A surface built from a helix and an exposed strand edge poses a mixed chemical problem: greasy side chains need covering, backbone groups need hydrogen-bond partners, and the charges around them must be paired or left in water. That was the site here, on a GlcG/HbpS family heme-binding protein from Acinetobacter, and the binder was a 75-residue miniprotein. All structures and binding changes below came from computational prediction, not from experiment.

Target sequence: MIGFEQSFELIHCAIKVAREEQFKPMAIVVVDTSGNIVCSGRDNGANFMRHEIAYGKAVAAIGMQTNTRQLVKKSQDMPVFFNSIATAIDKPFIPQTGAILICKEDDVIGAIGASGGTGDQDEMILVKAIEHLKLSWK

Starting binder: RSLDLGDYELIYAAFDKRSGTYIFVFRDLKNPGYTLSMFVPSSYADVKMEDEGDTRKVYFYDKKGNFLYEFTAKR

At the start, the binder's fourth strand paired through T35, S37 and F39 with the backbone of target N44, R42 and S40. Binder side chains covered target F4, F8, I11, H12 and I15 on the helix. Each step was made on, and compared with, the best design so far, called the template.

Step 1 was F71V, in the binder's seventh strand, where the phenylalanine had no persistent target contact. It was predicted to improve binding and became the template. V71 packed against target F8, while binder L3 and L5 settled onto target H12, although L5 lost its backbone hydrogen bond there. The smaller side chain may have let the sheet sit better against the helix.

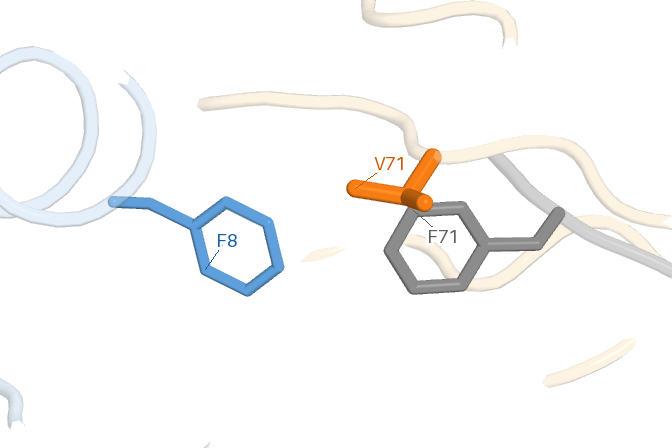
F71V beside target F8, with the old binder laid onto the new pose; close-ups show old side chains in gray, new ones in orange and target residues in blue. Only one of the repeated predictions is pictured each time, with dashes for its possible hydrogen bonds; the text follows the consensus of the predictions, so the two can differ.

Step 2 combined Y34L/T35Q/L36Y in the pairing strand. Y34 had grazed target R19, D43 and N44, T35 had hydrogen-bonded to target N44, and L36 had rested on target I15. The set was predicted to impair binding severely. No reliable pose emerged, so no single mutation could be blamed, though crowding near I15 was one possibility.

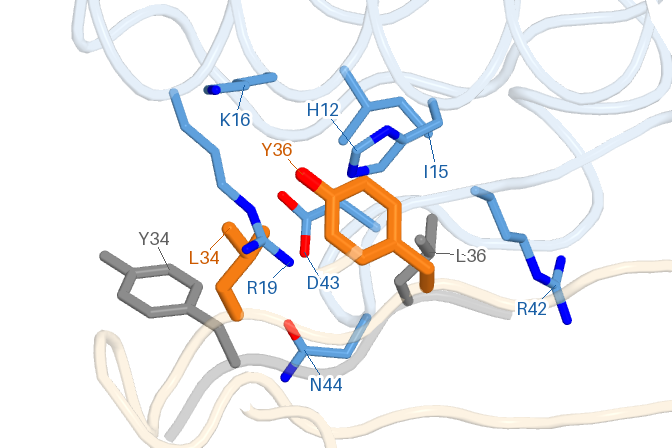
L36Y and Y34L laid onto the earlier pose, near target I15, R19, D43 and N44.

Step 3, Y44D, replaced a loop tyrosine that hydrogen-bonded to target D32 and lay against target I37 and V38. The variant was predicted to bind more weakly. D44 held no lasting contact, probably because aspartate was too short to cover that patch and carried the same charge as D32.

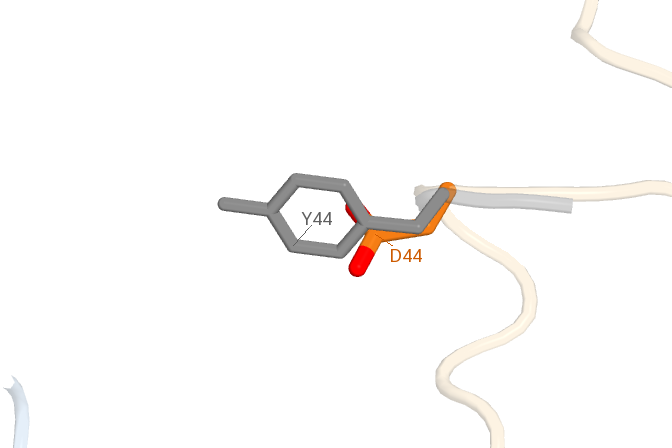
Y44D, with the old binder laid onto the new pose and no target residue close enough to draw.

In step 4, A45V enlarged the next loop residue, which had no steady contact in the template. This was predicted to strengthen binding and was carried forward. V45 reached target F4 as binder L68 lost touch with it; the added methyl groups plausibly covered the ring better.

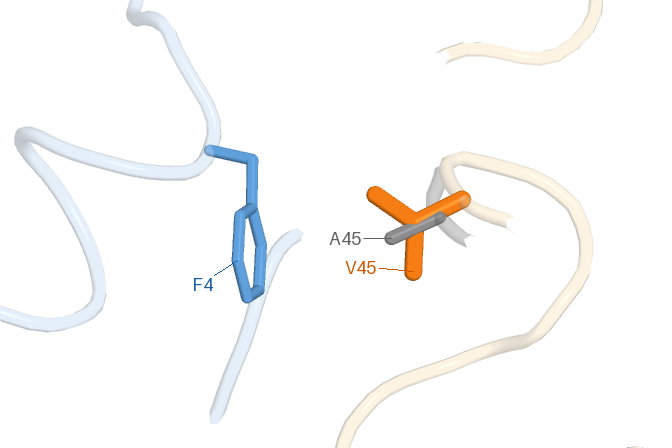
A45V next to target F4.

Step 5 tried T35S/M38Y/Y44N. T35 had bonded to target N44, M38 had covered target F8 and I11, and Y44 had contacted target D32, I37 and V38. The combination was predicted to be harmless, but no better, so the template stayed. S35 kept the strand pairing, Y38 added a hydrogen bond to target H12, and the new asparagine bonded to the backbone of target I37 and V38. These gains may have offset lost packing.

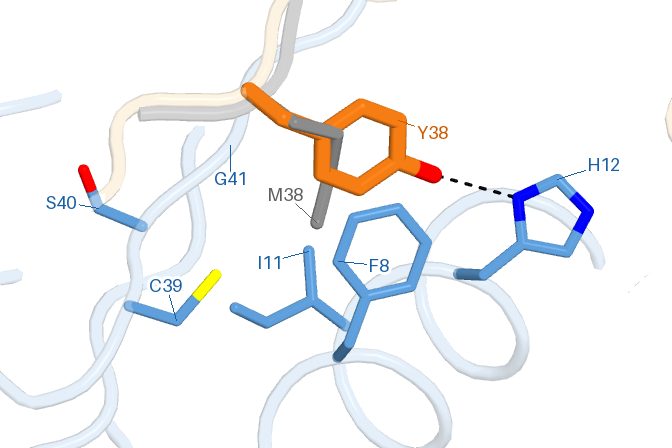
M38Y among target F8, I11 and H12.

Step 6 was P41Y, late in the pairing strand, where proline nestled against target I37 and V38. Binding was predicted to weaken sharply. Y41 retained only I37, suggesting that proline's compact ring or fixed backbone suited this corner.

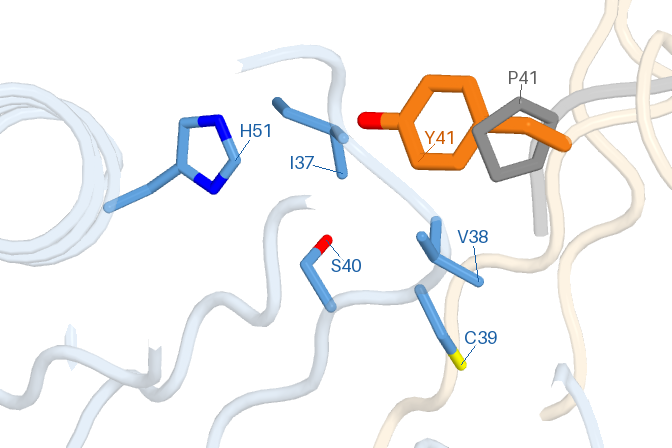
P41Y near target I37 and V38.

Step 7, S37T, changed a residue whose backbone paired with target R42. It was predicted to leave binding essentially unchanged and was not kept. T37 made the same backbone bond, and its methyl group found no new partner.

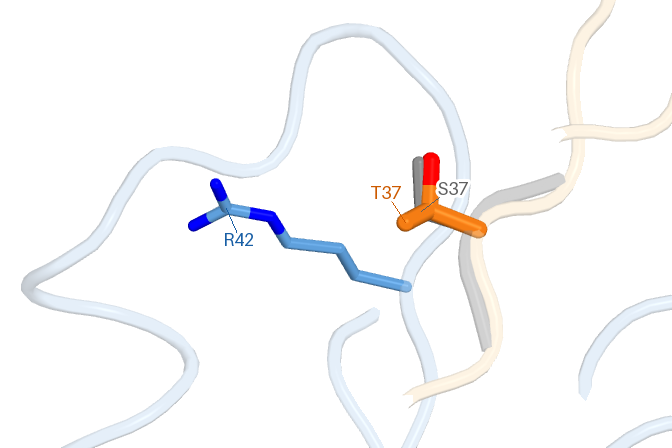
S37T opposite target R42.

Step 8 brought in T35Y/F39L/Y44T. Besides their strand pairing, T35 had touched target N44 and F39 had lain on target S40 and R42; Y44 had met target D32, I37 and V38. The trio was predicted to be very harmful. The pairing survived, but L39 lost its side-chain packing and T44 only brushed I37 and V38. Either loss could have contributed.

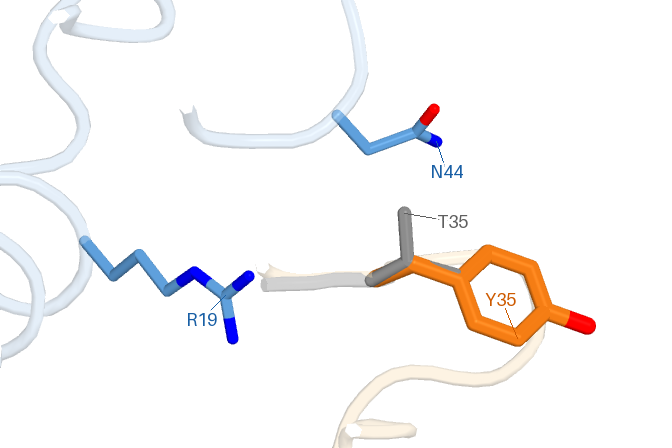
T35Y beside target R19 and N44.

Step 9 made F39Y alone, adding a hydroxyl to the ring over target S40 and R42. The mutation was predicted to be neutral, and the template stood. Y39 also touched target G41 and hydrogen-bonded to R42, but that bond perhaps only replaced one with water.

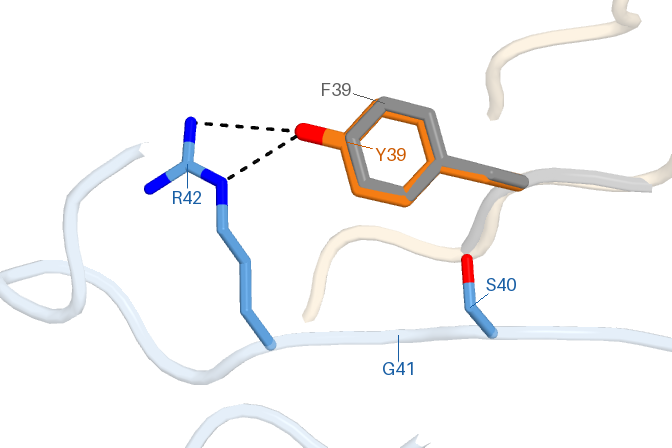
F39Y over target S40, G41 and R42.

In step 10, F39M exchanged that same phenylalanine for a flexible chain. This was predicted to impair binding. M39 kept the pairing and touched target S40 and G41, but missed R42. Both aromatics had reached that arginine, so a flat ring seemed the better partner.

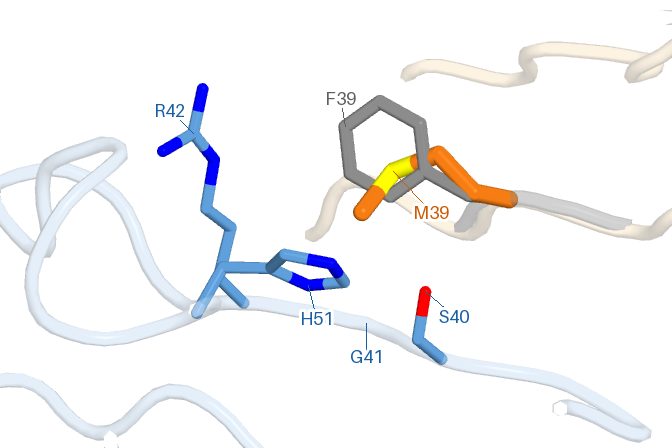
M39, from F39M, near target S40, G41 and R42.

Step 11 was G33H/T35L/Y69K. Loop residue G33 and T35 had both bonded to target N44 through their backbones, while Y69, in the seventh strand, had spanned target F4, E5, F8 and E9 and hydrogen-bonded to E9. The variant was predicted to bind more weakly. L35 stayed paired, H33 hardly reached N44, and K69 made no stable contact despite the nearby glutamates. Losing the tyrosine's broad coverage was a likely cause, though it was not isolated.

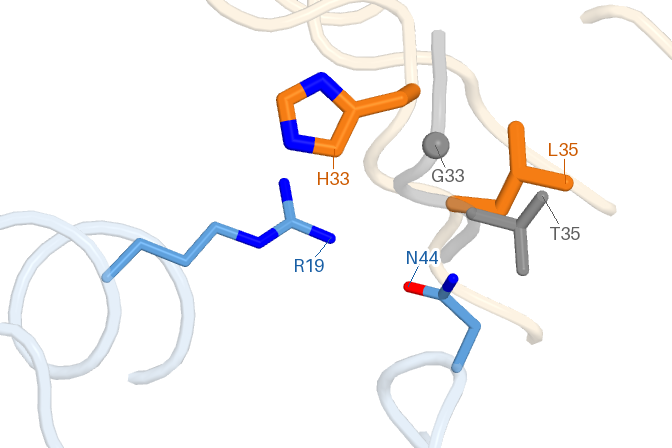
T35L and G33H near target R19 and N44.

Step 12, L3F, altered a first-strand leucine lying on target F8 and H12. It was predicted to weaken binding greatly. F3 touched target F8 and E9 instead, and the rigid ring may have been too bulky to seat well against the helix.

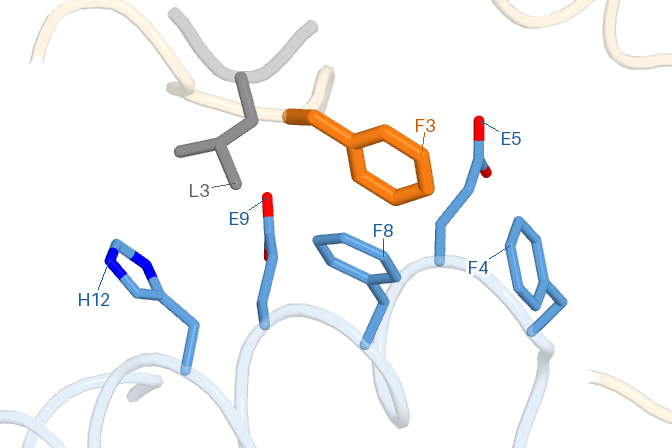
L3F beside target F8, E9 and H12.

Step 13 combined G33K/M38F/Y44R. G33 had made its backbone bond to target N44, M38 had touched target F8 and I11, and Y44 had engaged target D32, I37 and V38. Together they were predicted to improve binding, and all three entered the template. K33 kept the backbone bond, and F38 extended its packing to target H12. R44 formed a salt bridge with D32, bonded to the backbone of target N36 and I37, and still lay on V38. Fuller helix coverage and charge pairing were both plausible reasons, but their shares could not be separated.

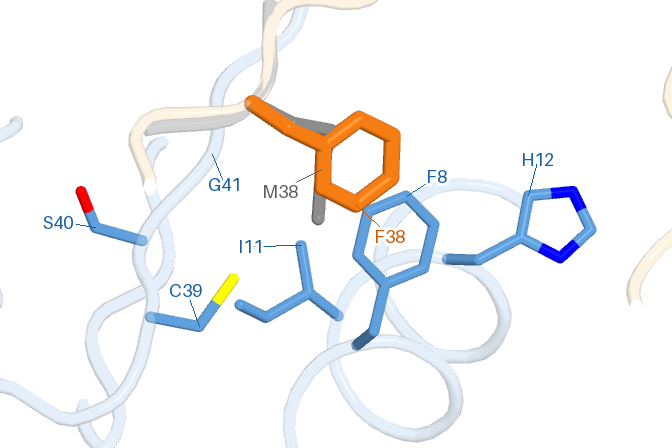
M38F among target F8, I11 and H12.

Step 14, F38G, removed the side chain covering target F8, I11 and H12. The change was predicted to be severely harmful. The model found no convincing pose, presumably because glycine left a hole in the interface and loosened the pairing strand.

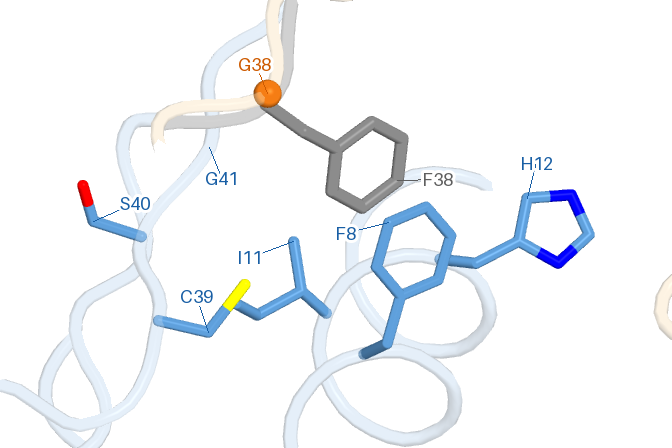
F38G laid onto the earlier pose, near target F8, I11 and H12.

Step 15 repeated S37T on the current template, where serine still paired with target R42. It was predicted to make no real difference and was set aside. The backbone bond persisted, and a new salt bridge from binder R1 to target E9 brought no evident benefit.

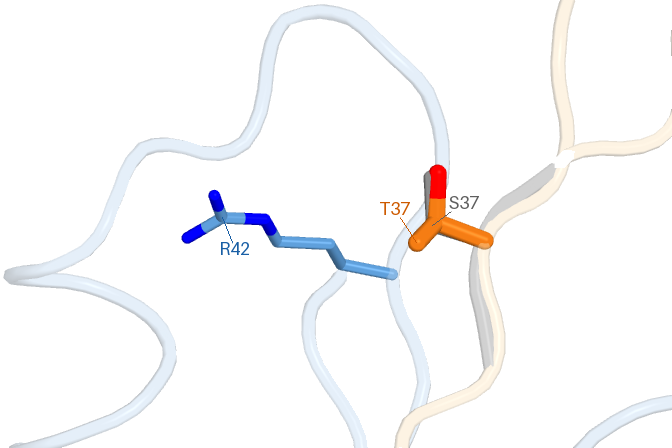
S37T alongside target R42.

Step 16 revisited L3F, with the leucine still on target F8 and H12. This variant was predicted to bind much more weakly. F3 kept both contacts and added target E9, so lost contacts could not explain the result; poor fit remained the likelier reading.

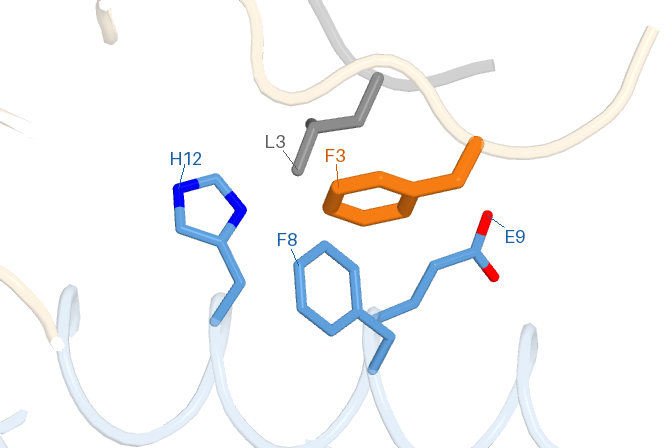
L3F against target F8, E9 and H12.

Step 17 was K33L, at a residue that met target N44 only through its backbone. It was predicted to be harmless, without a gain, so lysine stayed. L33 kept that bond, suggesting that the lysine's charge had contributed little in step 13.

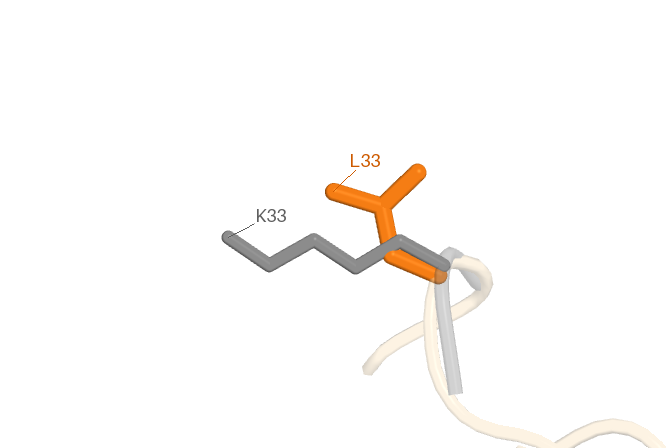
K33L, with no target residue near enough to draw.

Step 18, Y34K, replaced a tyrosine resting on target R19 at the start of the pairing strand. The mutation was predicted to be helpful and was adopted. K34 packed on both R19 and target N44, and binder T35 gained a hydrogen bond to N44. With lysine beside arginine, charge was an unlikely explanation; the flexible chain may have let the strand settle.

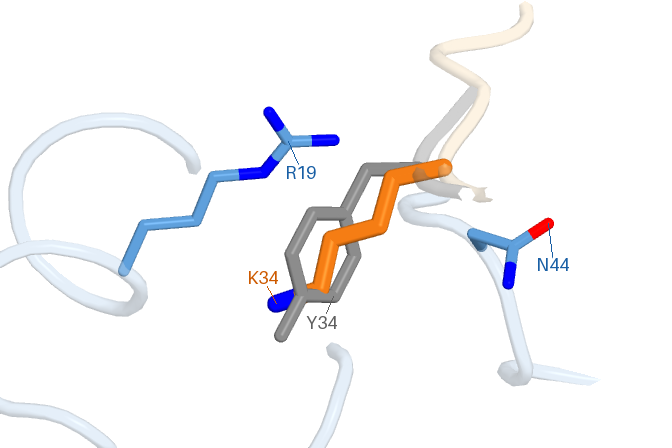
Y34K beside target R19 and N44.

Step 19 introduced K33H/L36F/F60T. K33 had only skimmed target N44, L36 had sat on target I15, and F60, in the sixth strand, on target F4. The set was predicted to impair binding heavily. H33 made a backbone bond to N44 and T60 still touched F4, but F36 left I15 for target H12, and binder Y8 lost its hydrogen bond to target R19. An oversized residue 36 or thinner cover on F4 could have been responsible.

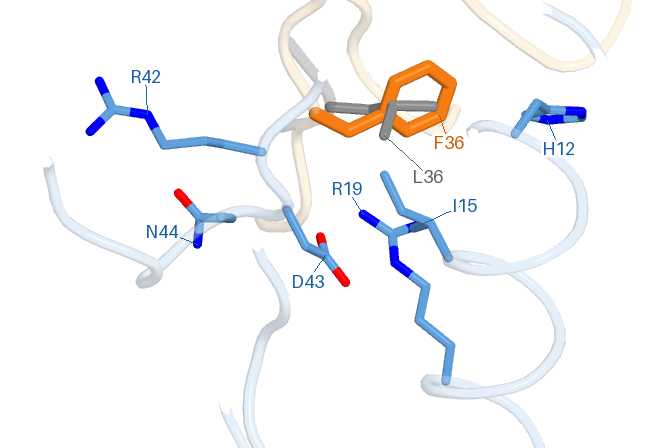
L36F near target H12, I15 and R19.

The best design was therefore the one from step 18, carrying G33K/Y34K/M38F/Y44R/A45V/F71V. It had a confidently modelled interface and was predicted to bind much more tightly than the start.

Final binder: RSLDLGDYELIYAAFDKRSGTYIFVFRDLKNPKKTLSFFVPSSRVDVKMEDEGDTRKVYFYDKKGNFLYEVTAKR

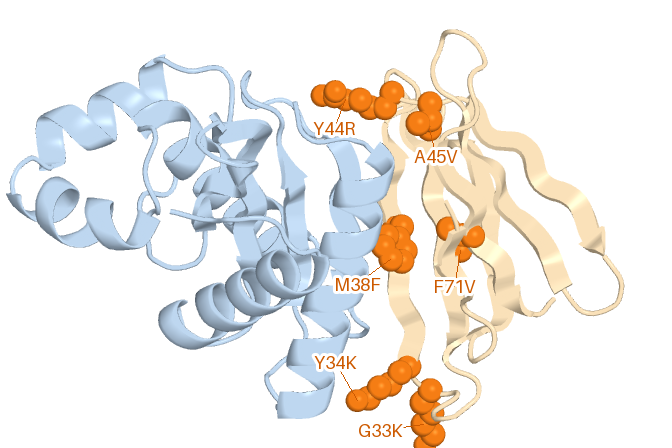
The final complex, with the target in pale blue, the binder in pale orange and side chains that differ from the start as orange spheres.

Overall, the predictions favored a binder strand paired with target S40, R42 and N44, backed by well-fitted hydrophobic cover on the helix. That meant a large side chain at binder position 38 over target F8, I11 and H12, leucine at 3, and valines at 45 and 71 against target F4 and F8. Along the strand they favored lysine over tyrosine at 34, an aromatic at 39 and proline at 41, while 33 and 37 tolerated the single swaps tried. Arginine at 44 facing target D32, and keeping L36 and Y69, had support only from combined mutations. The choices to avoid were phenylalanine at 3, glycine at 38, methionine at 39, tyrosine at 41, aspartate at 44 and, less certainly, aromatics at 36.